# Mutations in a nanobody modelled against a Coffea PCBER-like protein

The target is isoflavone reductase homolog PCBER-like, from Coffea.

Target sequence: KAKIRRAVEAEGIPYTYLVSNGFAGYLNYFLNPFGDSSSASPPRDKIVILDDGNPKVVFSKQEDIAAYTIKAADDPRTLNKIVYLRPPANTLSYNEIVSLWERKIGQTLEKIYLPEKEVLEKIQEASMPLKFILSLGYTVLVKGEMANFEIEASLGMEATDVYPDVKCTALDEYLNQFVSE

Starting nanobody, numbered sequentially along the chain: QVQLVESGGGVVQPGRSLRLSCAASGSLSGIDTMGWYRQAPGKQRELVASINIGTGATNYADSVKGRFTISRDNSKNTMYLQMNSLKPEDTAVYYCYAFGTRIFPFGPQEIIIYWGQGTQVTVSS

Modelled complex:
Amino acid sequence: KAKIRRAVEAEGIPYTYLVSNGFAGYLNYFLNPFGDSSSASPPRDKIVILDDGNPKVVFSKQEDIAAYTIKAADDPRTLNKIVYLRPPANTLSYNEIVSLWERKIGQTLEKIYLPEKEVLEKIQEASMPLKFILSLGYTVLVKGEMANFEIEASLGMEATDVYPDVKCTALDEYLNQFVSE
Amino acid sequence: QVQLVESGGGVVQPGRSLRLSCAASGSLSGIDTMGWYRQAPGKQRELVASINIGTGATNYADSVKGRFTISRDNSKNTMYLQMNSLKPEDTAVYYCYAFGTRIFPFGPQEIIIYWGQGTQVTVSS
Repeated sequence: KAKIRRAVEAEGIPYTYLVSNGFAGYLNYFLNPFGDSSSASPPRDKIVILDDGNPKVVFSKQEDIAAYTIKAADDPRTLNKIVYLRPPANTLSYNEIVSLWERKIGQTLEKIYLPEKEVLEKIQEASMPLKFILSLGYTVLVKGEMANFEIEASLGMEATDVYPDVKCTALDEYLNQFVSE
Repeated sequence: QVQLVESGGGVVQPGRSLRLSCAASGSLSGIDTMGWYRQAPGKQRELVASINIGTGATNYADSVKGRFTISRDNSKNTMYLQMNSLKPEDTAVYYCYAFGTRIFPFGPQEIIIYWGQGTQVTVSS
């Protein structure tokens, strides 16, 4: 990903490049990888946490991503820049997301921690589609590869700083829609 | 990656026509939309017209509907903007653009826009 961005920069082709992280609509695949993937609602009794749950993740509402994209497309400040959407309110660890959900439903969940070694073992043993879901979970939730990189100061900028007037739905607010289900 | 080169700009009287061309070189892999933005002096860049490469679907800003037509030569990777009934408010630098999106099922979404260098259109009496 970073290598591709560097190649575009080196060739001198005029560009605008926006990197959003995960879609909030897919959050349940990470919160409930072993459960029914057709449900958008987070679990209410048990949750499996891959490894220690401490790596940060970023999930944004699709409509907000689109709003930032429209703003960036017609803005000379973003020409030949990489615009990242990593809002602080949406940059949370898995443990923090679970705690947030627990507060909203007024219940504590049973937490089953699956150490990194066991995650890798389950990936090897699993058939599709579980193998694919766990492999993504390993990359994002164990290795932290969604938010575990630094923005290069000369080429990168944070969308929420550049466009403070664009609505950014906090993950807290996003989860409200599932509380009464 | 794609490089875009515009041509066809110039100075014309109101009511006349111009045809802009945008030649694309390089790979269109990952590009789903091409089109035109314009930037008038002292104003922000605004979308003028777009065309979906796969479906051929077009979109126009309200200010140019019925006067401008976007088209594409499927065989030459060249896009055109036919501009009829030009008005002084159409005076701007016109930029060709190519828009691509890469969406992973649970991973980061990547959006890239490639820009041309721009071609000046001046409508003056």

All structures and outcomes described here come from computed predictions of the interface, not from measurements.

## I112->M

In comparison to the starting design, the binder carrying I112->M shows a predicted loss of affinity. The mutation replaces a branched hydrophobic side chain in CDR3 with a longer, more flexible one. Neither design can be placed reliably on the target, so contacts cannot explain the difference. The starting design remains the current lead.

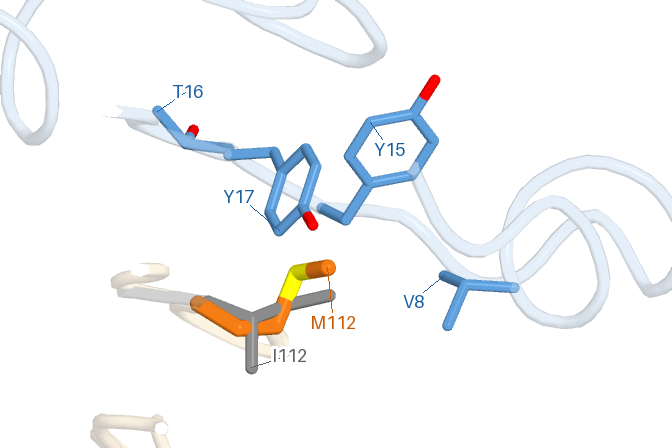
I112->M, with the old side chain in gray, the new one in orange, and target residues V8, Y15, T16 and Y17 in blue. Dashes in these pictures mark polar contacts in a single prediction; the description keeps to bonds found in a majority of the models.

## Y114->W

With Y114->W, the nanobody is predicted to bind the target more loosely. This CDR3 position stays aromatic but trades its phenol for a bulkier indole. The binding mode is still uncertain, leaving the cause unknown, and Y114 is retained.

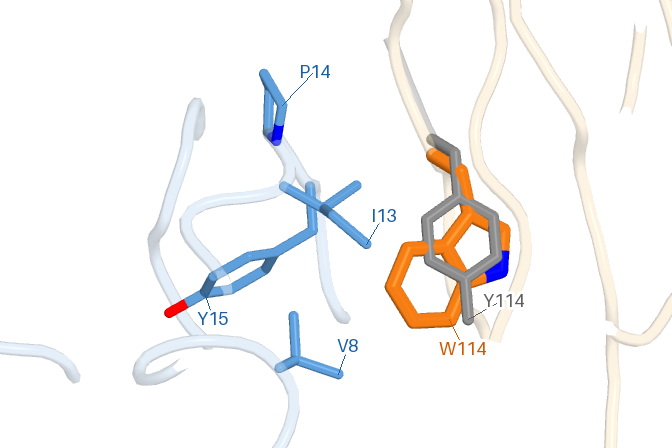
Y114->W with target residues V8, I13, P14 and Y15.

## P105->R

When it comes to P105->R, modelled binding gets worse. Arginine adds a positive charge to CDR3 and removes the backbone restraint of proline. Without a dependable model of the complex, these effects cannot be separated. The mutation is dropped.

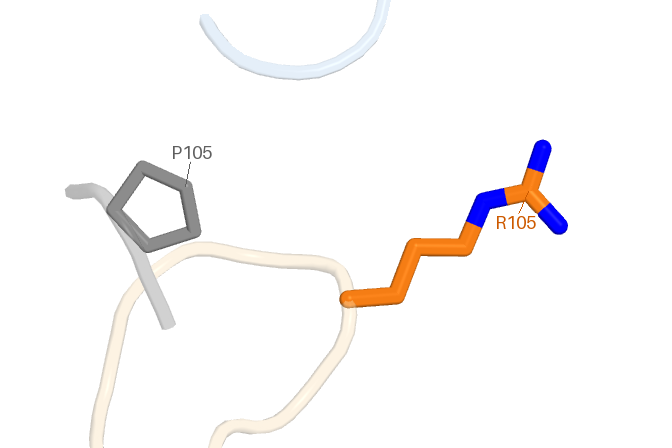
P105->R, with the old binder laid onto the new pose and no target residue near enough to draw.

## P105->S

Versus the current lead, P105->S is predicted to bind worse, and its placement on the target is again unresolved. Both a small neutral residue and a large charged one fall short here, which suggests that the restraint proline puts on the loop may be useful. P105 stays.

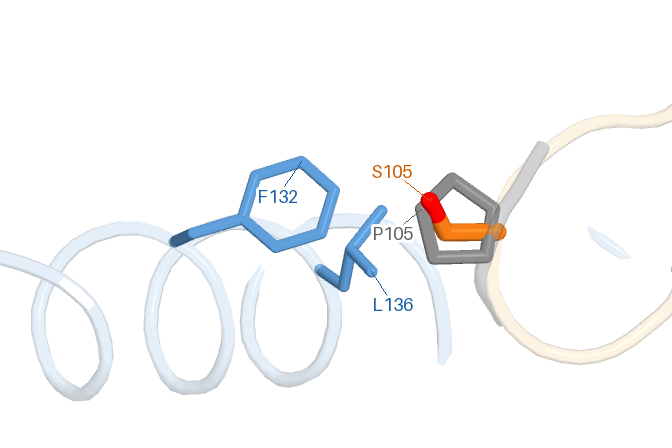
P105->S with target residues F132 and L136.

## G54->A

As a result of G54->A, predicted affinity increases. The nanobody now adopts a defined position on the target, yet A54, in CDR2, makes no consistent contact with it. Alanine allows fewer backbone conformations than glycine and may help indirectly by steadying the loop, although the contacts do not establish this. The mutant becomes the current lead.

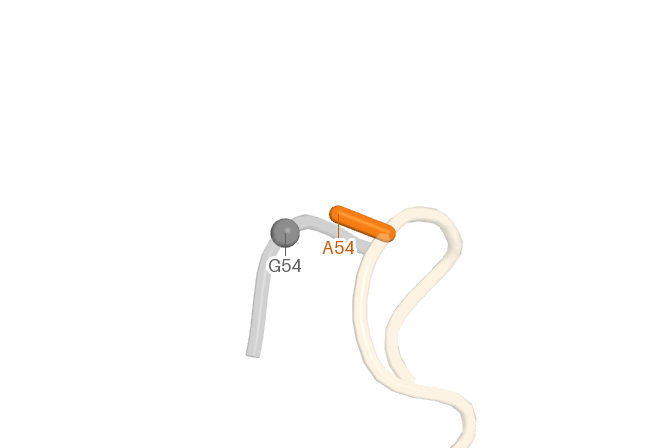
G54->A, with no target residue near enough to draw.

## P108->R

In the P108->R mutant, predicted recognition of the target is better. The CDR3 proline rests against target N21 and G22, whereas arginine keeps only N21. Elsewhere, binder P105 gains a contact with target L136, and binder W115 loses one with target L79.

These shifts suggest that replacing this proline lets the loop settle differently, since the arginine has no new partner that would explain the gain. P108->R joins G54->A in the current lead.

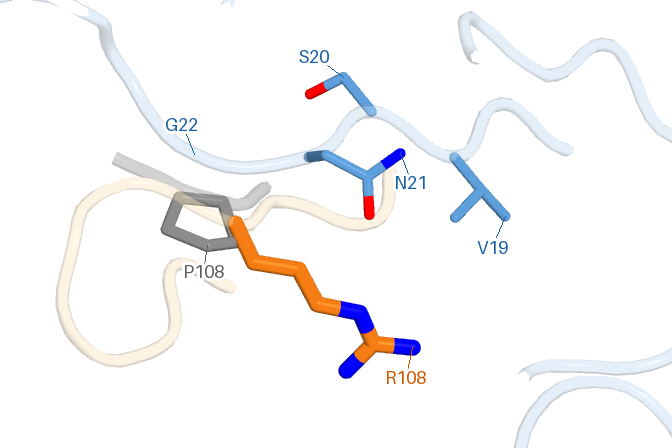
P108->R with target residues V19, S20, N21 and G22.

## I111->L

In comparison to the current lead, the binder carrying I111->L shows a loss of computed affinity. In CDR3, I111 forms a main-chain hydrogen bond with target L18 and packs against both L18 and T69. Leucine preserves the interactions with L18 but loses T69. The two side chains are isomers, so the site appears sensitive to where the branch falls. I111 is kept.

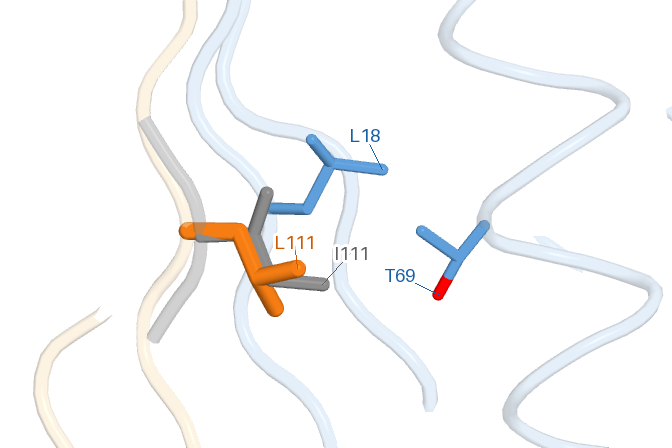
I111->L with target residues L18 and T69.

## E110->K

With E110->K, the nanobody is predicted to bind far more loosely. E110, in CDR3, lies against target Y17 and hydrogen bonds to it. After the charge reversal, the complex no longer has a reliable arrangement. The lysine side chain cannot accept a hydrogen bond as a carboxylate does, so a plausible cause is the loss of a polar anchor. The current lead keeps E110.

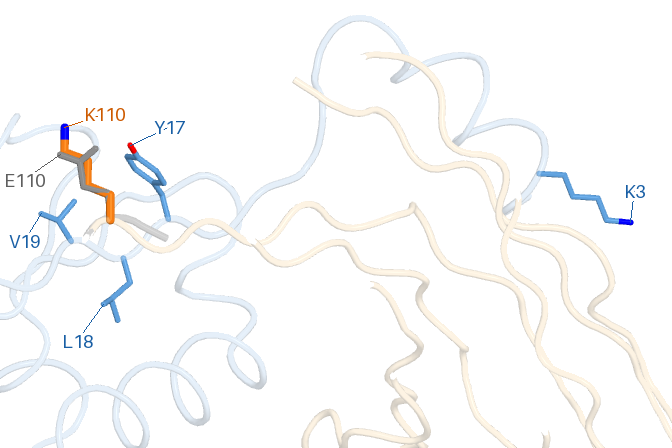
E110->K with target residues K3, Y17, L18 and V19.

## F99->K

When it comes to F99->K, modelled binding gets much better. Neither phenylalanine nor lysine at this position near the start of CDR3 touches the target persistently. The new contacts arise elsewhere: binder Q1 meets target I13, binder F106 meets target F59, and binder R108 meets target S20.

Exchanging an aromatic ring for a flexible, charged chain may let CDR3 seat more fully, although that mechanism is an inference. The current lead now carries G54->A, P108->R and F99->K.

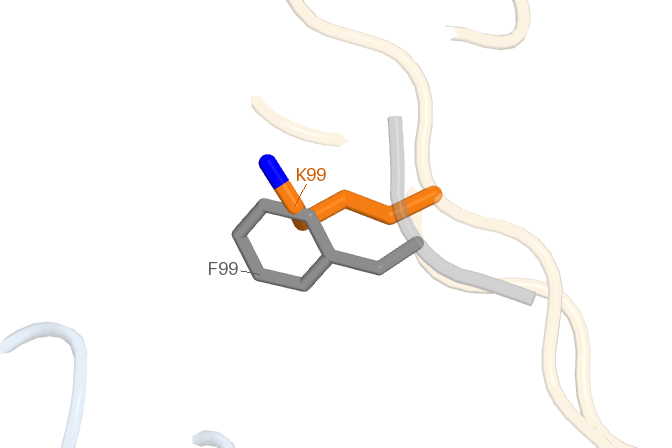
F99->K, with no target residue close enough to be shown.

## R108->M

Versus the current lead, R108->M is predicted to bind worse. R108 contacts target S20, N21 and M146, while sitting near the like charge of target K1. Methionine removes that potential repulsion but retains only N21. Binder E110 also loses target V19, although binder F106 picks up target Y26. The wider packing of arginine seems to outweigh any electrostatic cost, and R108 stays.

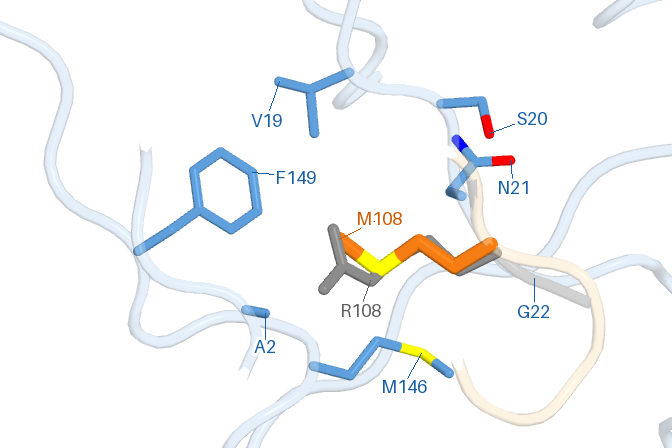
R108->M with target residues including V19, S20, N21, G22 and M146.

## E110->W

As a result of E110->W, predicted affinity decreases. In the current lead, E110 forms a salt bridge with target K1, hydrogen bonds to Y17, and packs against K1, Y17 and V19. Tryptophan covers target I4, Y17 and V19 but makes neither polar interaction.

Binder F106 gains target Y26, while binder I113 loses target A73. Hydrophobic coverage apparently cannot make up for the missing carboxylate, and the mutation is not kept.

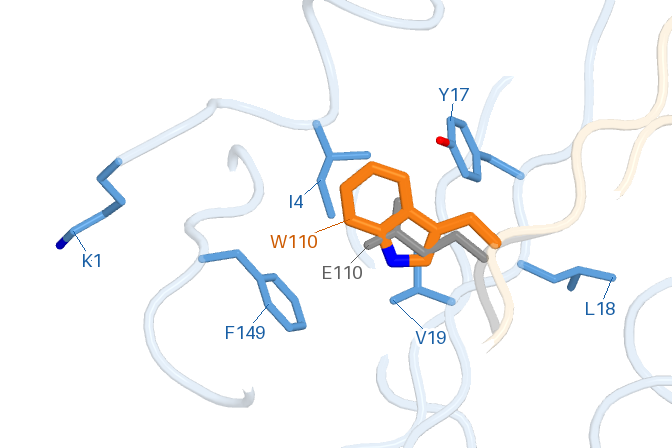
E110->W with target residues including K1, I4, Y17 and V19.

## E110->L

In the E110->L mutant, predicted recognition of the target is far poorer. Leucine touches only target Y17, giving up the salt bridge, the hydrogen bond and the packing against K1 and V19. Binder R108 also loses target S20.

Lysine, tryptophan and leucine all lack the carboxylate, which points to it as the feature that matters. The broader packing of tryptophan may explain its milder penalty. E110 is retained.

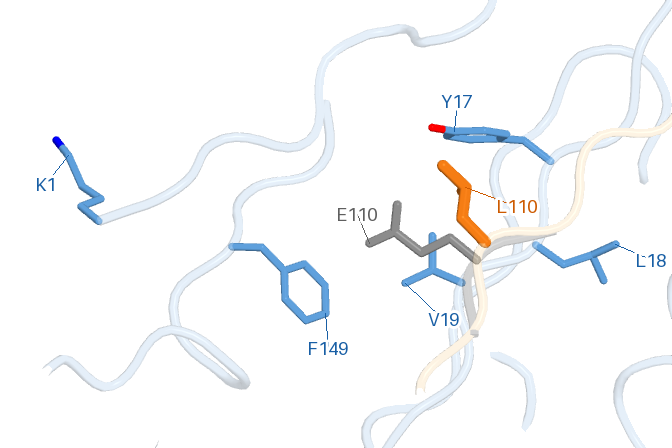
E110->L with target residues K1, Y17, L18, V19 and F149.

## G107->K

In comparison to the current lead, the binder carrying G107->K shows a predicted loss of affinity. G107, in CDR3, only grazes target N21, F23 and Y26. Lysine forms a salt bridge with target E145, lies against T139 and makes a backbone hydrogen bond to N21. Binder Q3 and F106 also gain target I13 and Y26, respectively.

The neighboring anchors suffer, however. Binder P105 loses target L136, and binder F106 loses both its main-chain hydrogen bond with target F23 and its contact with F59. Glycine probably permits a loop shape worth more than the added salt bridge, and it stays.

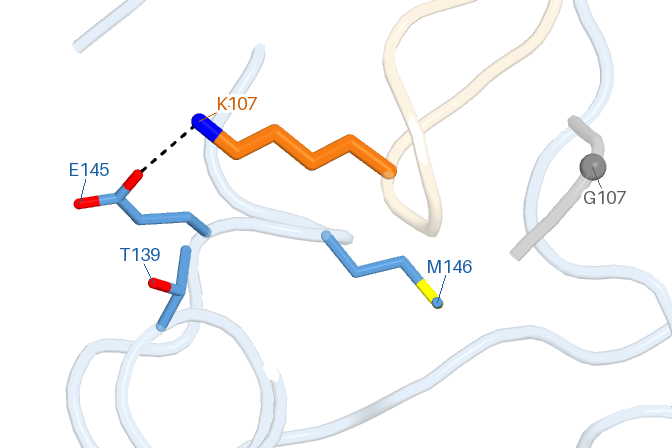
G107->K, with the old binder laid onto the new pose, beside target residues T139, E145 and M146.

## Y114->F

With Y114->F, the nanobody is predicted to bind much like the current lead. Phenylalanine keeps the tyrosine's contact with target V8 and adds target I13, which binder Q3 now also reaches. The hydroxyl appears dispensable against this nonpolar patch, but the extra contacts bring no clear benefit. The current lead keeps Y114.

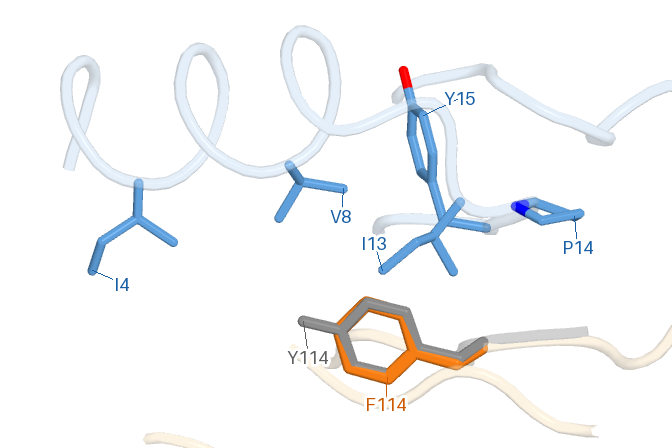
Y114->F with target residues I4, V8, I13, P14 and Y15.

## R102->I

When it comes to R102->I, modelled binding stays about where it was. R102, in CDR3, only skims target K1, I4 and Y17, and isoleucine has no lasting contact. Binder F106 gains target Y26 as binder R108 loses target M146. Tolerance of such a different side chain fits a peripheral role for this position. The mutation is not carried forward.

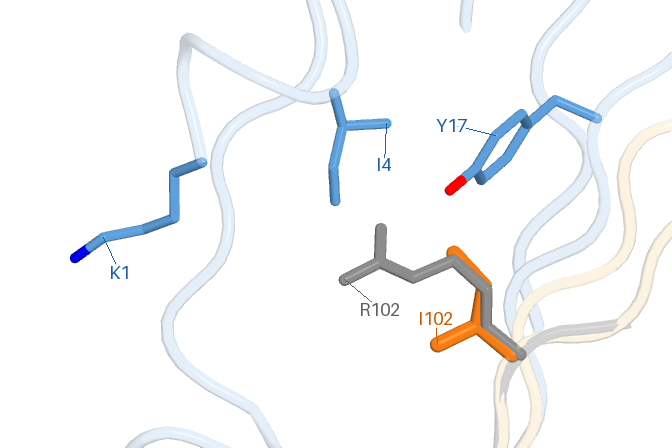
R102->I with target residues K1, I4 and Y17.

## F106->L

Versus the current lead, F106->L is predicted to bind worse. The CDR3 phenylalanine sits among target F30, F59, L136, V140 and M146, with its backbone hydrogen bonded to that of F23. Leucine keeps the bond and most of the packing, adding Y26 but losing V140.

Binder R108 and E110 also lose target M146 and V19, respectively. The larger aromatic ring probably fills this hydrophobic pocket better and helps position the adjoining loop. F106 is kept.

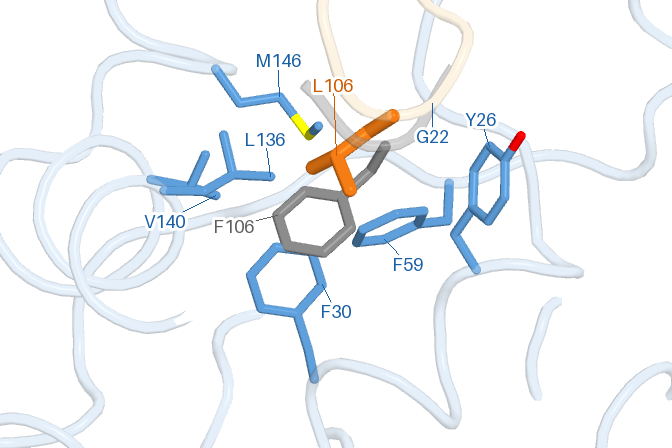
F106->L with target residues including Y26, F30, F59, L136, V140 and M146.

## I112->L

As a result of I112->L, predicted affinity roughly holds. Both side chains lie against target Y15 and Y17, and binder I113 loses its contact with target A73 without evident cost. Unlike position 111, this site seems to accept either branching pattern. The current lead is unchanged.

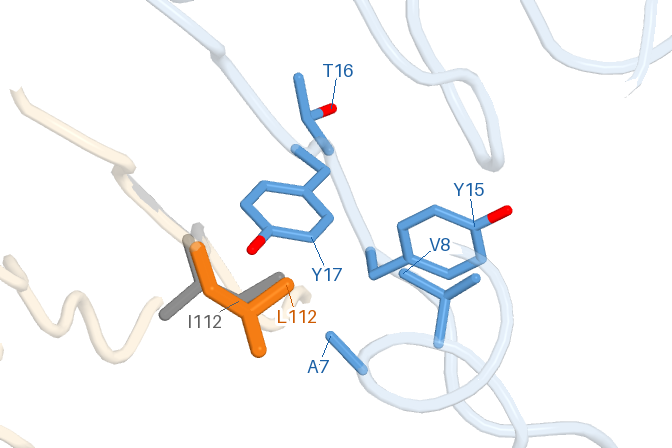
I112->L with target residues A7, V8, Y15, T16 and Y17.

## The final design and what the target favors

The best design carries G54->A, F99->K and P108->R. It is predicted to bind far better than the starting nanobody, and its interface is modelled with confidence.

Final sequence: QVQLVESGGGVVQPGRSLRLSCAASGSLSGIDTMGWYRQAPGKQRELVASINIATGATNYADSVKGRFTISRDNSKNTMYLQMNSLKPEDTAVYYCYAKGTRIFPFGRQEIIIYWGQGTQVTVSS

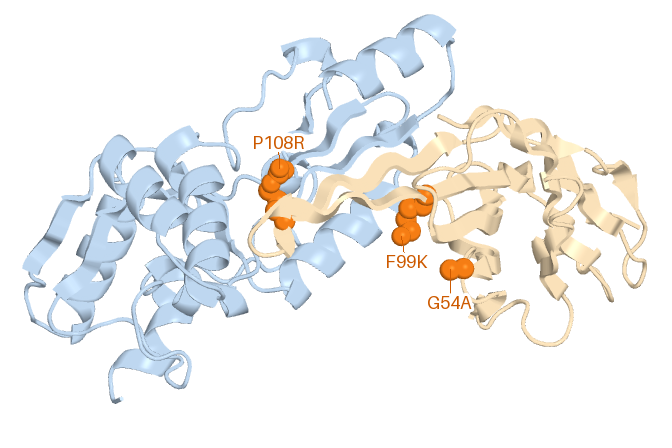
The whole final complex, with the target in pale blue, the binder in pale orange and the side chains that differ from the start as orange spheres.

The predictions favor a binder whose CDR3 runs alongside a target strand. Binder Q109, I111, I113 and W115 form main-chain hydrogen bonds with target S20, L18, T16 and P14, respectively. The framework extends this surface, with binder Y37, Q39 and R45 against target A73, P76 and D74, and binder Q1 against target V8, E11 and I13.

Among the side chains tried, the models prefer phenylalanine at binder position 106 for the hydrophobic pocket, glutamate at 110 for target K1 and Y17, and isoleucine at 111 against target L18. Arginine at 108 outperforms proline and methionine, while proline at 105 and glycine at 107 appear to support the loop shape. Away from the contact surface, alanine at 54 and especially lysine at 99 help, presumably indirectly. Isoleucine at 102, leucine at 112 and phenylalanine at 114 are tolerated.

The predictions argue most strongly against removing the carboxylate at binder position 110. They also disfavor shrinking F106 to leucine, moving the branch of I111, and gaining contacts at 107 at the expense of its neighbors. Methionine at 112, tryptophan at 114 and arginine or serine at 105 fare worse too, although those results come from designs with no reliable binding mode.